# Changes to an antibody Fv directed at YybR

The target was the putative HTH-type transcriptional regulator YybR from Bacteroidota, possibly a single domain of it.

Target sequence: MKTEGLAAENKICPLEIAVNSISGKWKVPIVWQINEGKKRPSEFLKGIGKVDRRVLNKQLSEMIEDGILTKKSFNELPPRVEYSLTEIGEKLVEILWQLNDWGKLLIPEKE

Starting Fv, numbered sequentially along each chain: VH: EVQLVESGGGLVQPGGSLRLSCAASEFLSSSQYMSWVRQAPGKGLEWVSVIAGESYIKYADSVKGRFTISRDSSKNTLYLQMNSLRAEDTAVYYCARILYGQGLAYWGQGTLVTVSS VL: DIQMTQPPSPLFASVGDRVTITCRASQSVYDDLAWYQQKPGKAPKLLIYKADTLESGVPSRFSGSGSETEFTLTISSLQPDDFATYYCQQYFNHPWTFGQGTKVEIK

The two are predicted to dock like this:
């Protein structure tokens, strides 16, 4: 919260926007799950482990608002919902592979 | 889950060119992580190249500048353009799909490339 | 480049034997280590990833252990279907590298 004063007034910072778009404990894991072919929230829950369904749904909604994901609802009983990457989301995955390579440099040495 | 089928192998003279194709049974998004791996007759496995998206591309040093990995998501196909071929490029070429944290999870059955006079 | 070293081939064994194959990395690959099985004329098949996680559909007689630089594939009771060549592979850093392979042959 105290970092709000660090942003320049009326200035757009694309890097800050990018970092914020993937902030959230589950957003990157969800993107990886979708990139591997999973589409349904129940699959994400199983793949990520113990995560609150409400937290999962909130982060899915945030990624839709940011244009990373799209949601498709099917007329079935019970209703089926599937998520997929948008074109912007596909570009994000490409960047995440680079970020993963960089993150390997940050792994602590075992003692 | 995904079936991968390579094609385009054959006999070619040194200095020649060949393009390998890998067809997938299901739609492959541009961001999915794909690889070529080769195996010379009677030898071990050697990683050749990977692609994810448009700009995440890596090559083994032995093929840099001669081979180009690419894909056409409209045809659901991965390619390997091989130029300036050498005898040591003789191998069975496999395409493979990488899953995060799991290495080379799915493999095609391979296509043979023979570089010989 | 990270070099992966396996024992010389062949490894002779009989049905029912406990078979162990070691793999040594020239520098730490943490847990980013996979094992593949390959039979003549066939593509490699993923057996184990993340050093110790069994791929779906792989018989439970296969197991993996180790971390950092030393890894082991174990077949608890060798079956006729297990005579094959086994490769370890690191996927920590590019270029990804494989061991030379260890062929398990009938004694």
């Amino acid at each position: 919260m105290k970092t709000e004063g660090l942003a320049a007034e009326n200035k757009i910072c694309p890097l800050e926007i990018a970092v914020n778009s993937i902030s959230g404990k589950w957003k990157v894991p969800i993107v990886w799950q979708i990139n591997e072919g999973k589409k349904r929230p129940s699959e994400f829950l199983k793949g990520i482990g113990k995560v609150d369904r409400r937290v999962l749904n909130k982060q899915l909604s945030e990624m839709i608002e940011d244009g990373i994901l799209t949601k498709k609802s099917f007329n079935e009983l019970p209703p089926r919902v599937e998520y997929s990457l948008t074109e912007i989301g596909e570009k994000l995955v490409e960047i995440l592979w680079q970020l993963n390579d960089w993150g390997k440099l940050l792994i602590p040495e075992k003692e | 889950e995904v079936q991968l089928v390579e094609s385009g192998g054959g006999l070619v003279q040194p200095g020649g060119s060949l393009r390998l194709s890998c067809a997938a049974s299901e739609f492959l998004s541009s961001s999915q992580y794909m690889s070529w791996v080769r195996q010379a007759p009677g030898k071990g496995l050697e990683w050749v190249s990977v692609i994810a998206g448009e700009s995440y591309i890596k090559y083994a040093d032995s093929v840099k500048g001669r081979f180009t990995i690419s894909r056409d998501s409209s045809k659901n196909t991965l390619y390997l353009q091989m130029n300036s071929l050498r005898a040591e490029d003789t191998a069975v070429y496999y395409c493979a799909r990488i899953l995060y944290g799991q290495g080379l999870a799915y493999w095609g059955q391979g296509t043979l490339v023979t570089v010989s006079s | 480049d990270i070099q992966m070293t396996q024992p010389p081939s062949p490894l002779f064994a009989s049905v029912g034997d406990r078979v162990t194959i070691t793999c040594r990395a020239s520098q730490s690959v943490y847990d980013d280590l996979a094992w593949y099985q390959q039979k003549p004329g066939k593509a490699p098949k993923l057996l184990i990833y993340k050093a110790d996680t069994l791929e779906s559909g792989v018989p439970s007689r296969f197991s993996g252990s180790g971390s950092e630089t030393e890894f082991t594939l174990t077949i608890s009771s060798l079956q006729p279907d297990d005579f094959a060549t086994y490769y370890c592979q690191q996927y920590f850093n590019h270029p990804w590298t494989f061991g030379q392979g260890t062929k398990v042959e009938i004694k």

All structures and shifts in binding described here came from computation, not experiment.

## VH A52V, S55T and Y100F

In the starting design, VH A52 lay against target W97, and VH S55 hydrogen-bonded to target E94. VH Y100 contacted target W32, W97 and N100, with hydrogen bonds to N100 and, through its backbone, E36.

The variant ranked higher and became the working design. The valine also reached target E94, the threonine added a backbone bond to it, and the phenylalanine kept the ring contacts without the bond to N100. Fuller packing may have outweighed that loss, though no change was isolated.

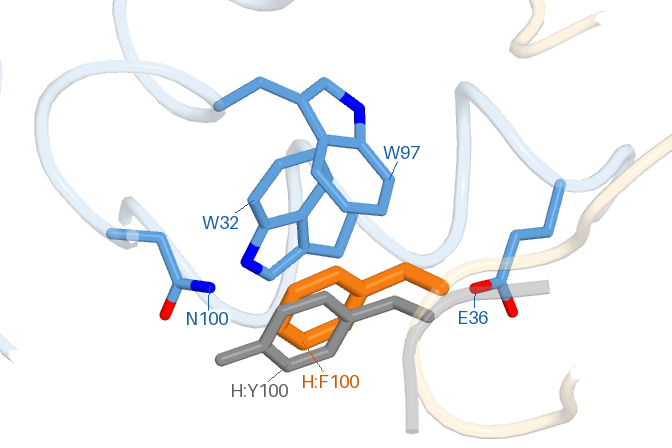
VH Y100F is shown with the old side chain in gray, the new in orange, and target W32, E36, W97 and N100 in blue. Throughout, dashed lines are the polar contacts of just the one model drawn; only those that persist from model to model count as bonds in the text.

## VH Y56V

VH Y56 rested against target W97, Q98 and D101 and hydrogen-bonded to D101. With valine there, the Fv was expected to be a much weaker binder, and no reliable pose emerged. Valine was probably too short to span this patch, and it had no hydroxyl for the aspartate.

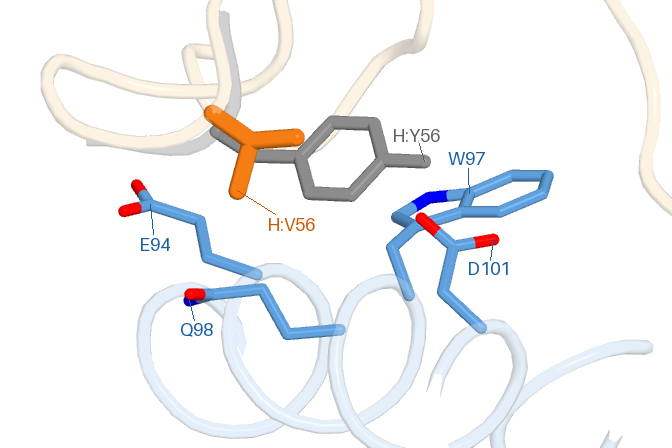
VH Y56V is shown with target E94, W97, Q98 and D101.

## VH S30R, V52I and E54D

VH S30 hydrogen-bonded to target E90, VH V52 touched target E94 and W97, and the VH E54 backbone bonded to E94.

Together the changes ranked far lower. The isoleucine and aspartate preserved the old contacts, while the arginine formed a salt bridge with target E94 but approached the positive K91. VH Y56 also lost contact with target W97. Repulsion or crowding could have been responsible.

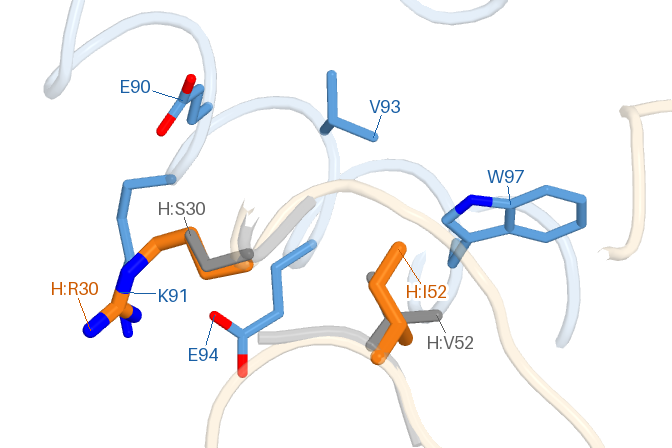
VH V52I and S30R appear beside target E90, K91, V93, E94 and W97.

## VH E54Y and T55I, VL F92L

VH E54 and T55 both hydrogen-bonded to target E94. VL F92 leaned on target K104 and I107, its backbone bonding to K104.

A much weaker binder was expected, and its placement was uncertain. Losing the threonine hydroxyl beside target E94 was one plausible cause, inseparable from the other changes.

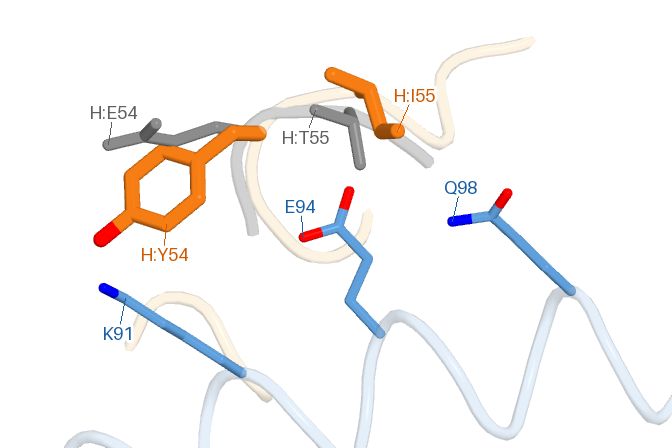
VH T55I and E54Y are drawn with target K91, E94 and Q98.

## VH S31Y, Y56S and F100Y

VH S31 hydrogen-bonded to target N35 and sat against E90 and V93. VH Y56 covered target W97, Q98 and D101, while VH F100 met target W32, W97 and N100.

This variant ranked far below the working design. VH Y100 regained its bond to target N100, but VH Y31 lost the bond to N35, and VH S56 engaged target E94 and Q98 instead of W97 and D101. The new polar contacts apparently could not replace those surrendered.

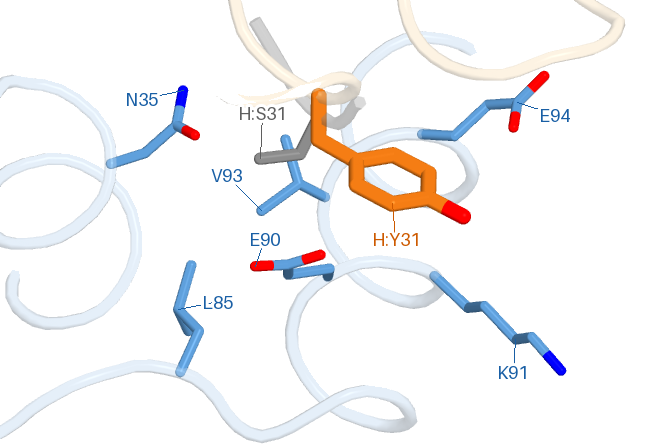
VH S31Y is shown among target N35, L85, E90, K91, V93 and E94.

## VL Y30E

VL Y30 lay against target I107 and hydrogen-bonded to the backbone of P108. Glutamate was expected to make a far weaker binder and gave no dependable pose. A charged carboxylate presumably suited the hydrophobic isoleucine much less than a ring did.

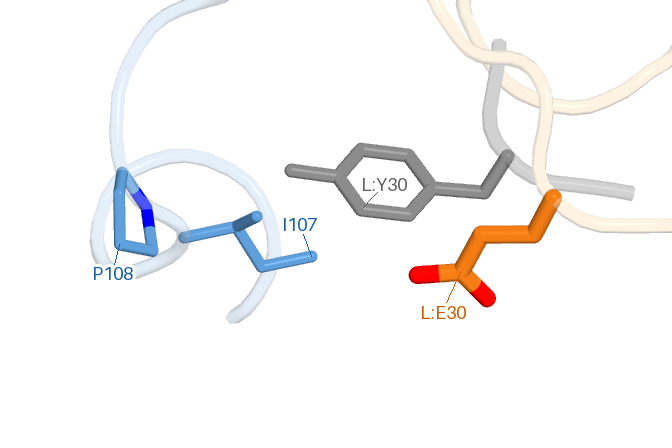
VL Y30E is drawn beside target I107 and P108.

## VH V52H, R97Q and F100Y

VH V52 contacted target E94 and W97, VH R97 only grazed target N35, and VH F100 rested on target W32, W97 and N100.

The ranking fell sharply, and the complex could not be modelled with confidence. Since the starting design had accommodated VH Y100, suspicion fell more on the bulky, polar histidine or the lost arginine.

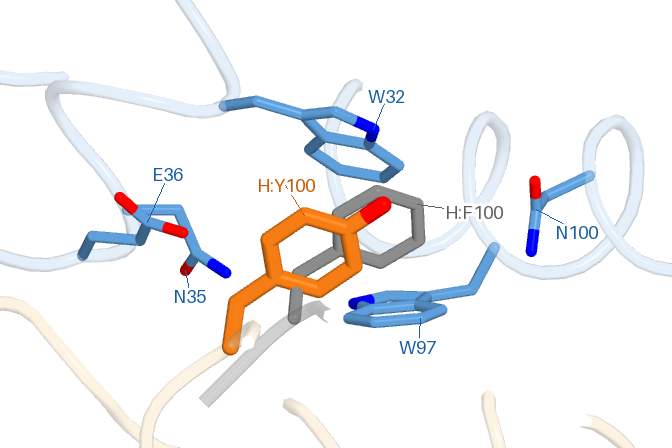
VH F100Y appears with target W32, N35, E36, W97 and N100.

## VH Y56K

Lysine replaced the tyrosine that spanned target W97, Q98 and D101. The variant was expected to be a weaker binder. VH K56 formed a salt bridge with target D101 but gave up the ring's packing, and VH V52 and E54 lost contacts with target E94. Charge pairing seemingly did not compensate for the ring.

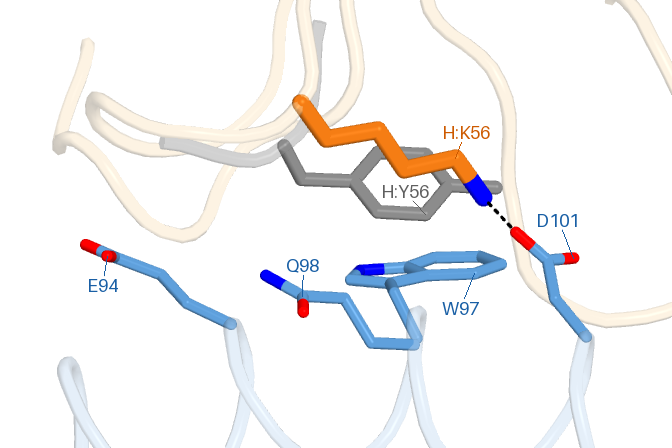
VH Y56K is shown with target E94, W97, Q98 and D101.

## VH Y56M

Methionine took the place of the same tyrosine, with its packing and its hydrogen bond to target D101. It ranked lower. VH M56 retained only the contact with target W97. Lysine and methionine each supplied part of tyrosine's chemistry, which may explain why they cost less than valine.

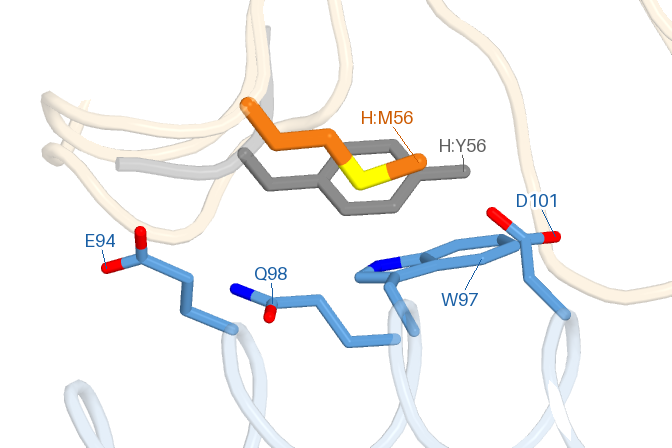
VH Y56M is drawn with target E94, W97, Q98 and D101.

## VH V52F, T55S and F100E

VH V52 touched target E94 and W97, VH T55 bonded to E94, and VH F100 nestled against target W32, W97 and N100.

The combination was expected to be a much weaker binder, with no settled pose. A carboxylate beside the target's tryptophans was likely unfavorable, and phenylalanine may have overfilled VH position 52.

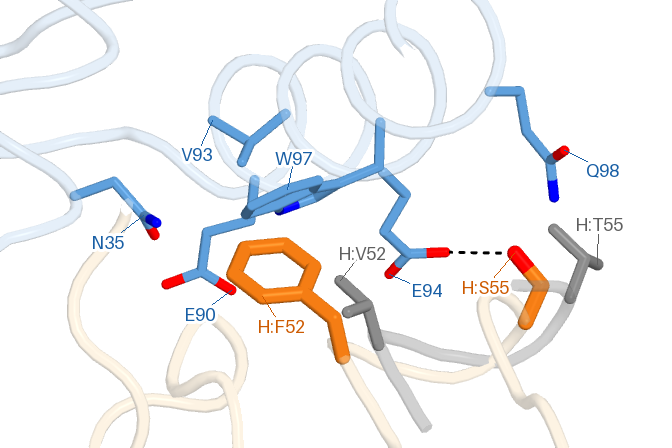
VH V52F and T55S appear with target N35, E90, V93, E94, W97 and Q98.

## VH V52K, G53H and Y56M

VH V52 and Y56 both contacted target W97, and VH G53 just brushed target E94.

The variant ranked far lower and lacked a trustworthy pose. Methionine alone had cost less, suggesting that the lysine, the histidine or both added to the penalty, perhaps by crowding the loop.

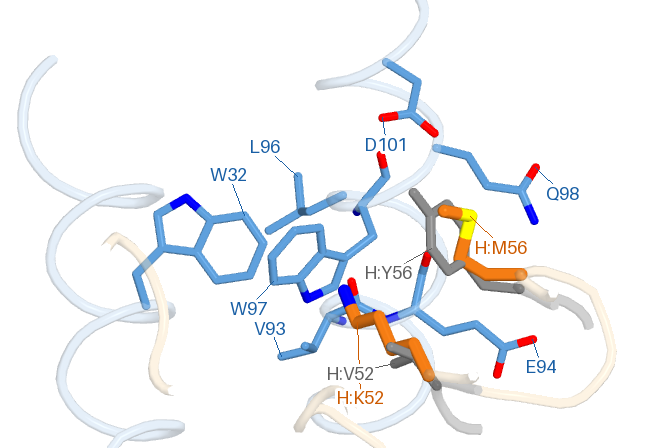
VH Y56M and V52K, laid onto the earlier design's pose, are shown with target W32, V93, E94, L96, W97, Q98 and D101.

## VH Y33A

VH Y33 pressed against target W97. With alanine there, the Fv was expected to be a much stronger binder, and it became the working design. VH A33 still touched target W97, which VH I98 now reached too. VH S29 and S31 gained hydrogen bonds to target E90, while VH S30 lost its own and VH F100 lost its backbone bond to target E36. Removing the ring probably let the tryptophan settle more closely among the loops.

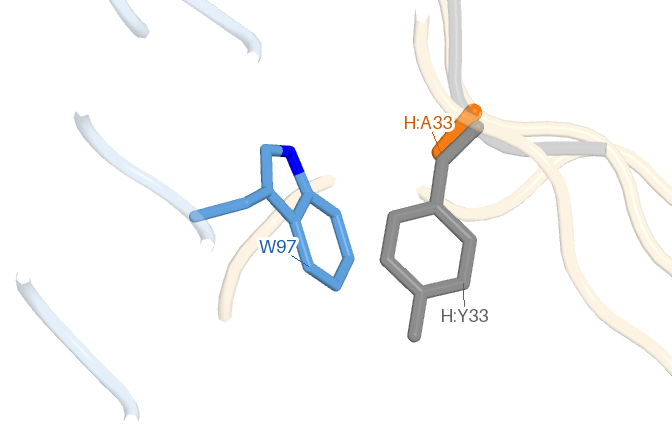
VH Y33A is shown beside target W97.

## VH F100S

VH F100 lay against target W32, W97 and N100. Serine ranked lower. It kept contact with target W32 and made a backbone bond to E36, but no longer reached W97 or N100, and VH R97 and Q102 lost hydrogen bonds to the target. The site appeared to need a larger side chain.

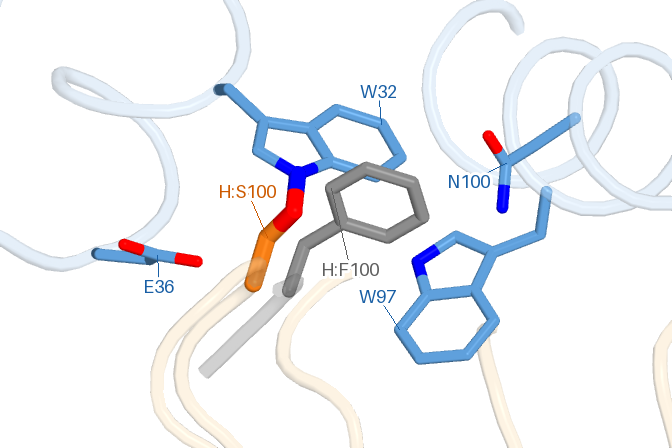
VH F100S is drawn with target W32, E36, W97 and N100.

## VH L104F, VL T53N and F92W

Neither VH L104 nor VL T53 touched the target consistently, whereas VL F92 contacted target K104 and I107.

The ranking was essentially unchanged, and the variant was not kept. The tryptophan reproduced the phenylalanine's contacts. VL Y30 and E68 gained contacts with target K110, possibly offset by the loss of bonds from VH S29 and S31 to target E90.

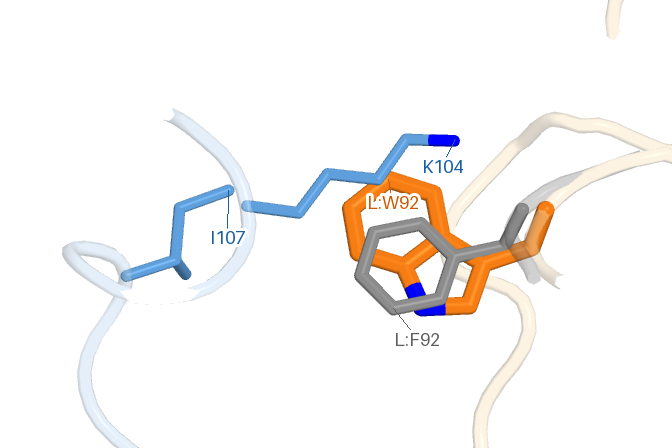
VL F92W appears with target K104 and I107.

## VH I98V, VL E55Q and F92W

VH I98 touched target W97, VL E55 had no lasting target contact, and VL F92 met target K104 and I107.

Expected to be a stronger binder, this variant became the working design. The contacts stayed the same and did not explain the gain. VL F92W had also appeared in the preceding, neutral variant, so it could not be credited alone.

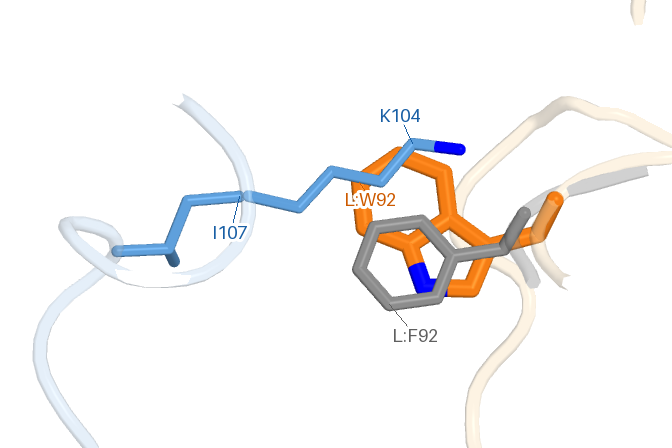
VL F92W is shown beside target K104 and I107.

## VH A33Y, E54S and T55S

VH A33 touched target W97, the VH E54 backbone bonded to target E94, and VH T55 bonded to target E94 and Q98.

The variant ranked far lower. Both serines maintained those bonds, but VH V98 lost contact with target W97, and VH F100 with N100. This mirrored VH Y33A and suggested that the restored ring obstructed packing, although the serines may have contributed.

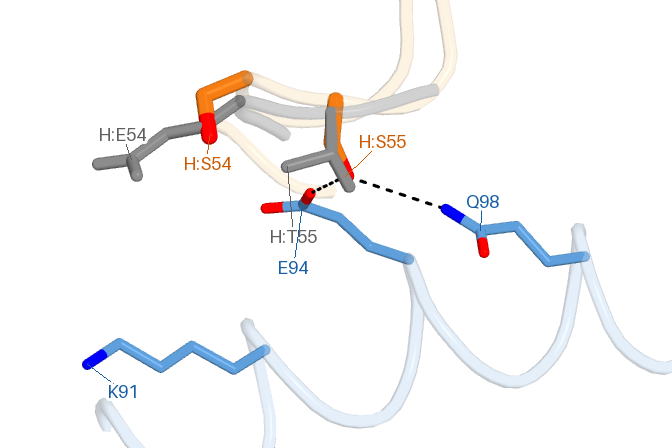
VH T55S and E54S are drawn with target K91, E94 and Q98.

## The best design and what the target favored

The best design carried VH Y33A, A52V, S55T, I98V and Y100F with VL E55Q and F92W. It ranked far above the start, with a confidently modelled interface.

Its sequence was: VH: EVQLVESGGGLVQPGGSLRLSCAASEFLSSSQAMSWVRQAPGKGLEWVSVIVGETYIKYADSVKGRFTISRDSSKNTLYLQMNSLRAEDTAVYYCARVLFGQGLAYWGQGTLVTVSS VL: DIQMTQPPSPLFASVGDRVTITCRASQSVYDDLAWYQQKPGKAPKLLIYKADTLQSGVPSRFSGSGSETEFTLTISSLQPDDFATYYCQQYWNHPWTFGQGTKVEIK

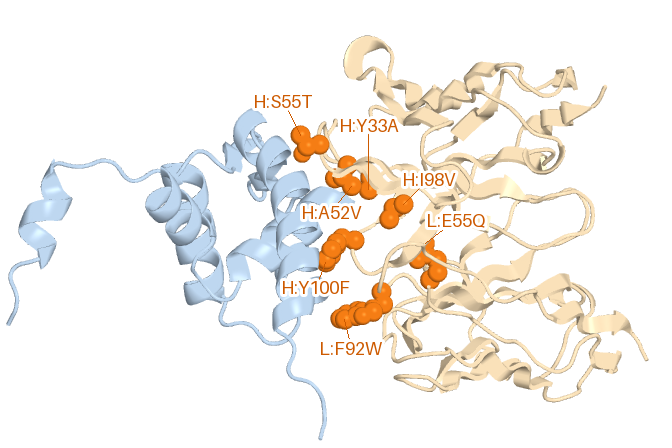
The final complex is shown with the target in pale blue, the binder in pale orange, and side chains differing from the start as orange spheres.

The predictions favored a close enclosure of target W97, with small or modest hydrophobic residues at VH A33, V52 and V98 and rings at VH Y56, VH F100 and VL W96. Tyrosine was best among the residues tried at VH 56, probably because it combined packing with a hydrogen bond to target D101. Around this core, the hydroxyls of VH S29, S31 and T55 served target N35, E90, E94 and Q98. Aromatic residues at VL 30 and 92 suited the patch around target K104 and I107.

The predictions argued against tyrosine at VH 33, loss of the ring at VH 56 or 100, and glutamate at VL 30. Anything larger than valine at VH 52 also fared poorly, though always alongside other changes. New salt bridges did not make up for lost packing near target W97.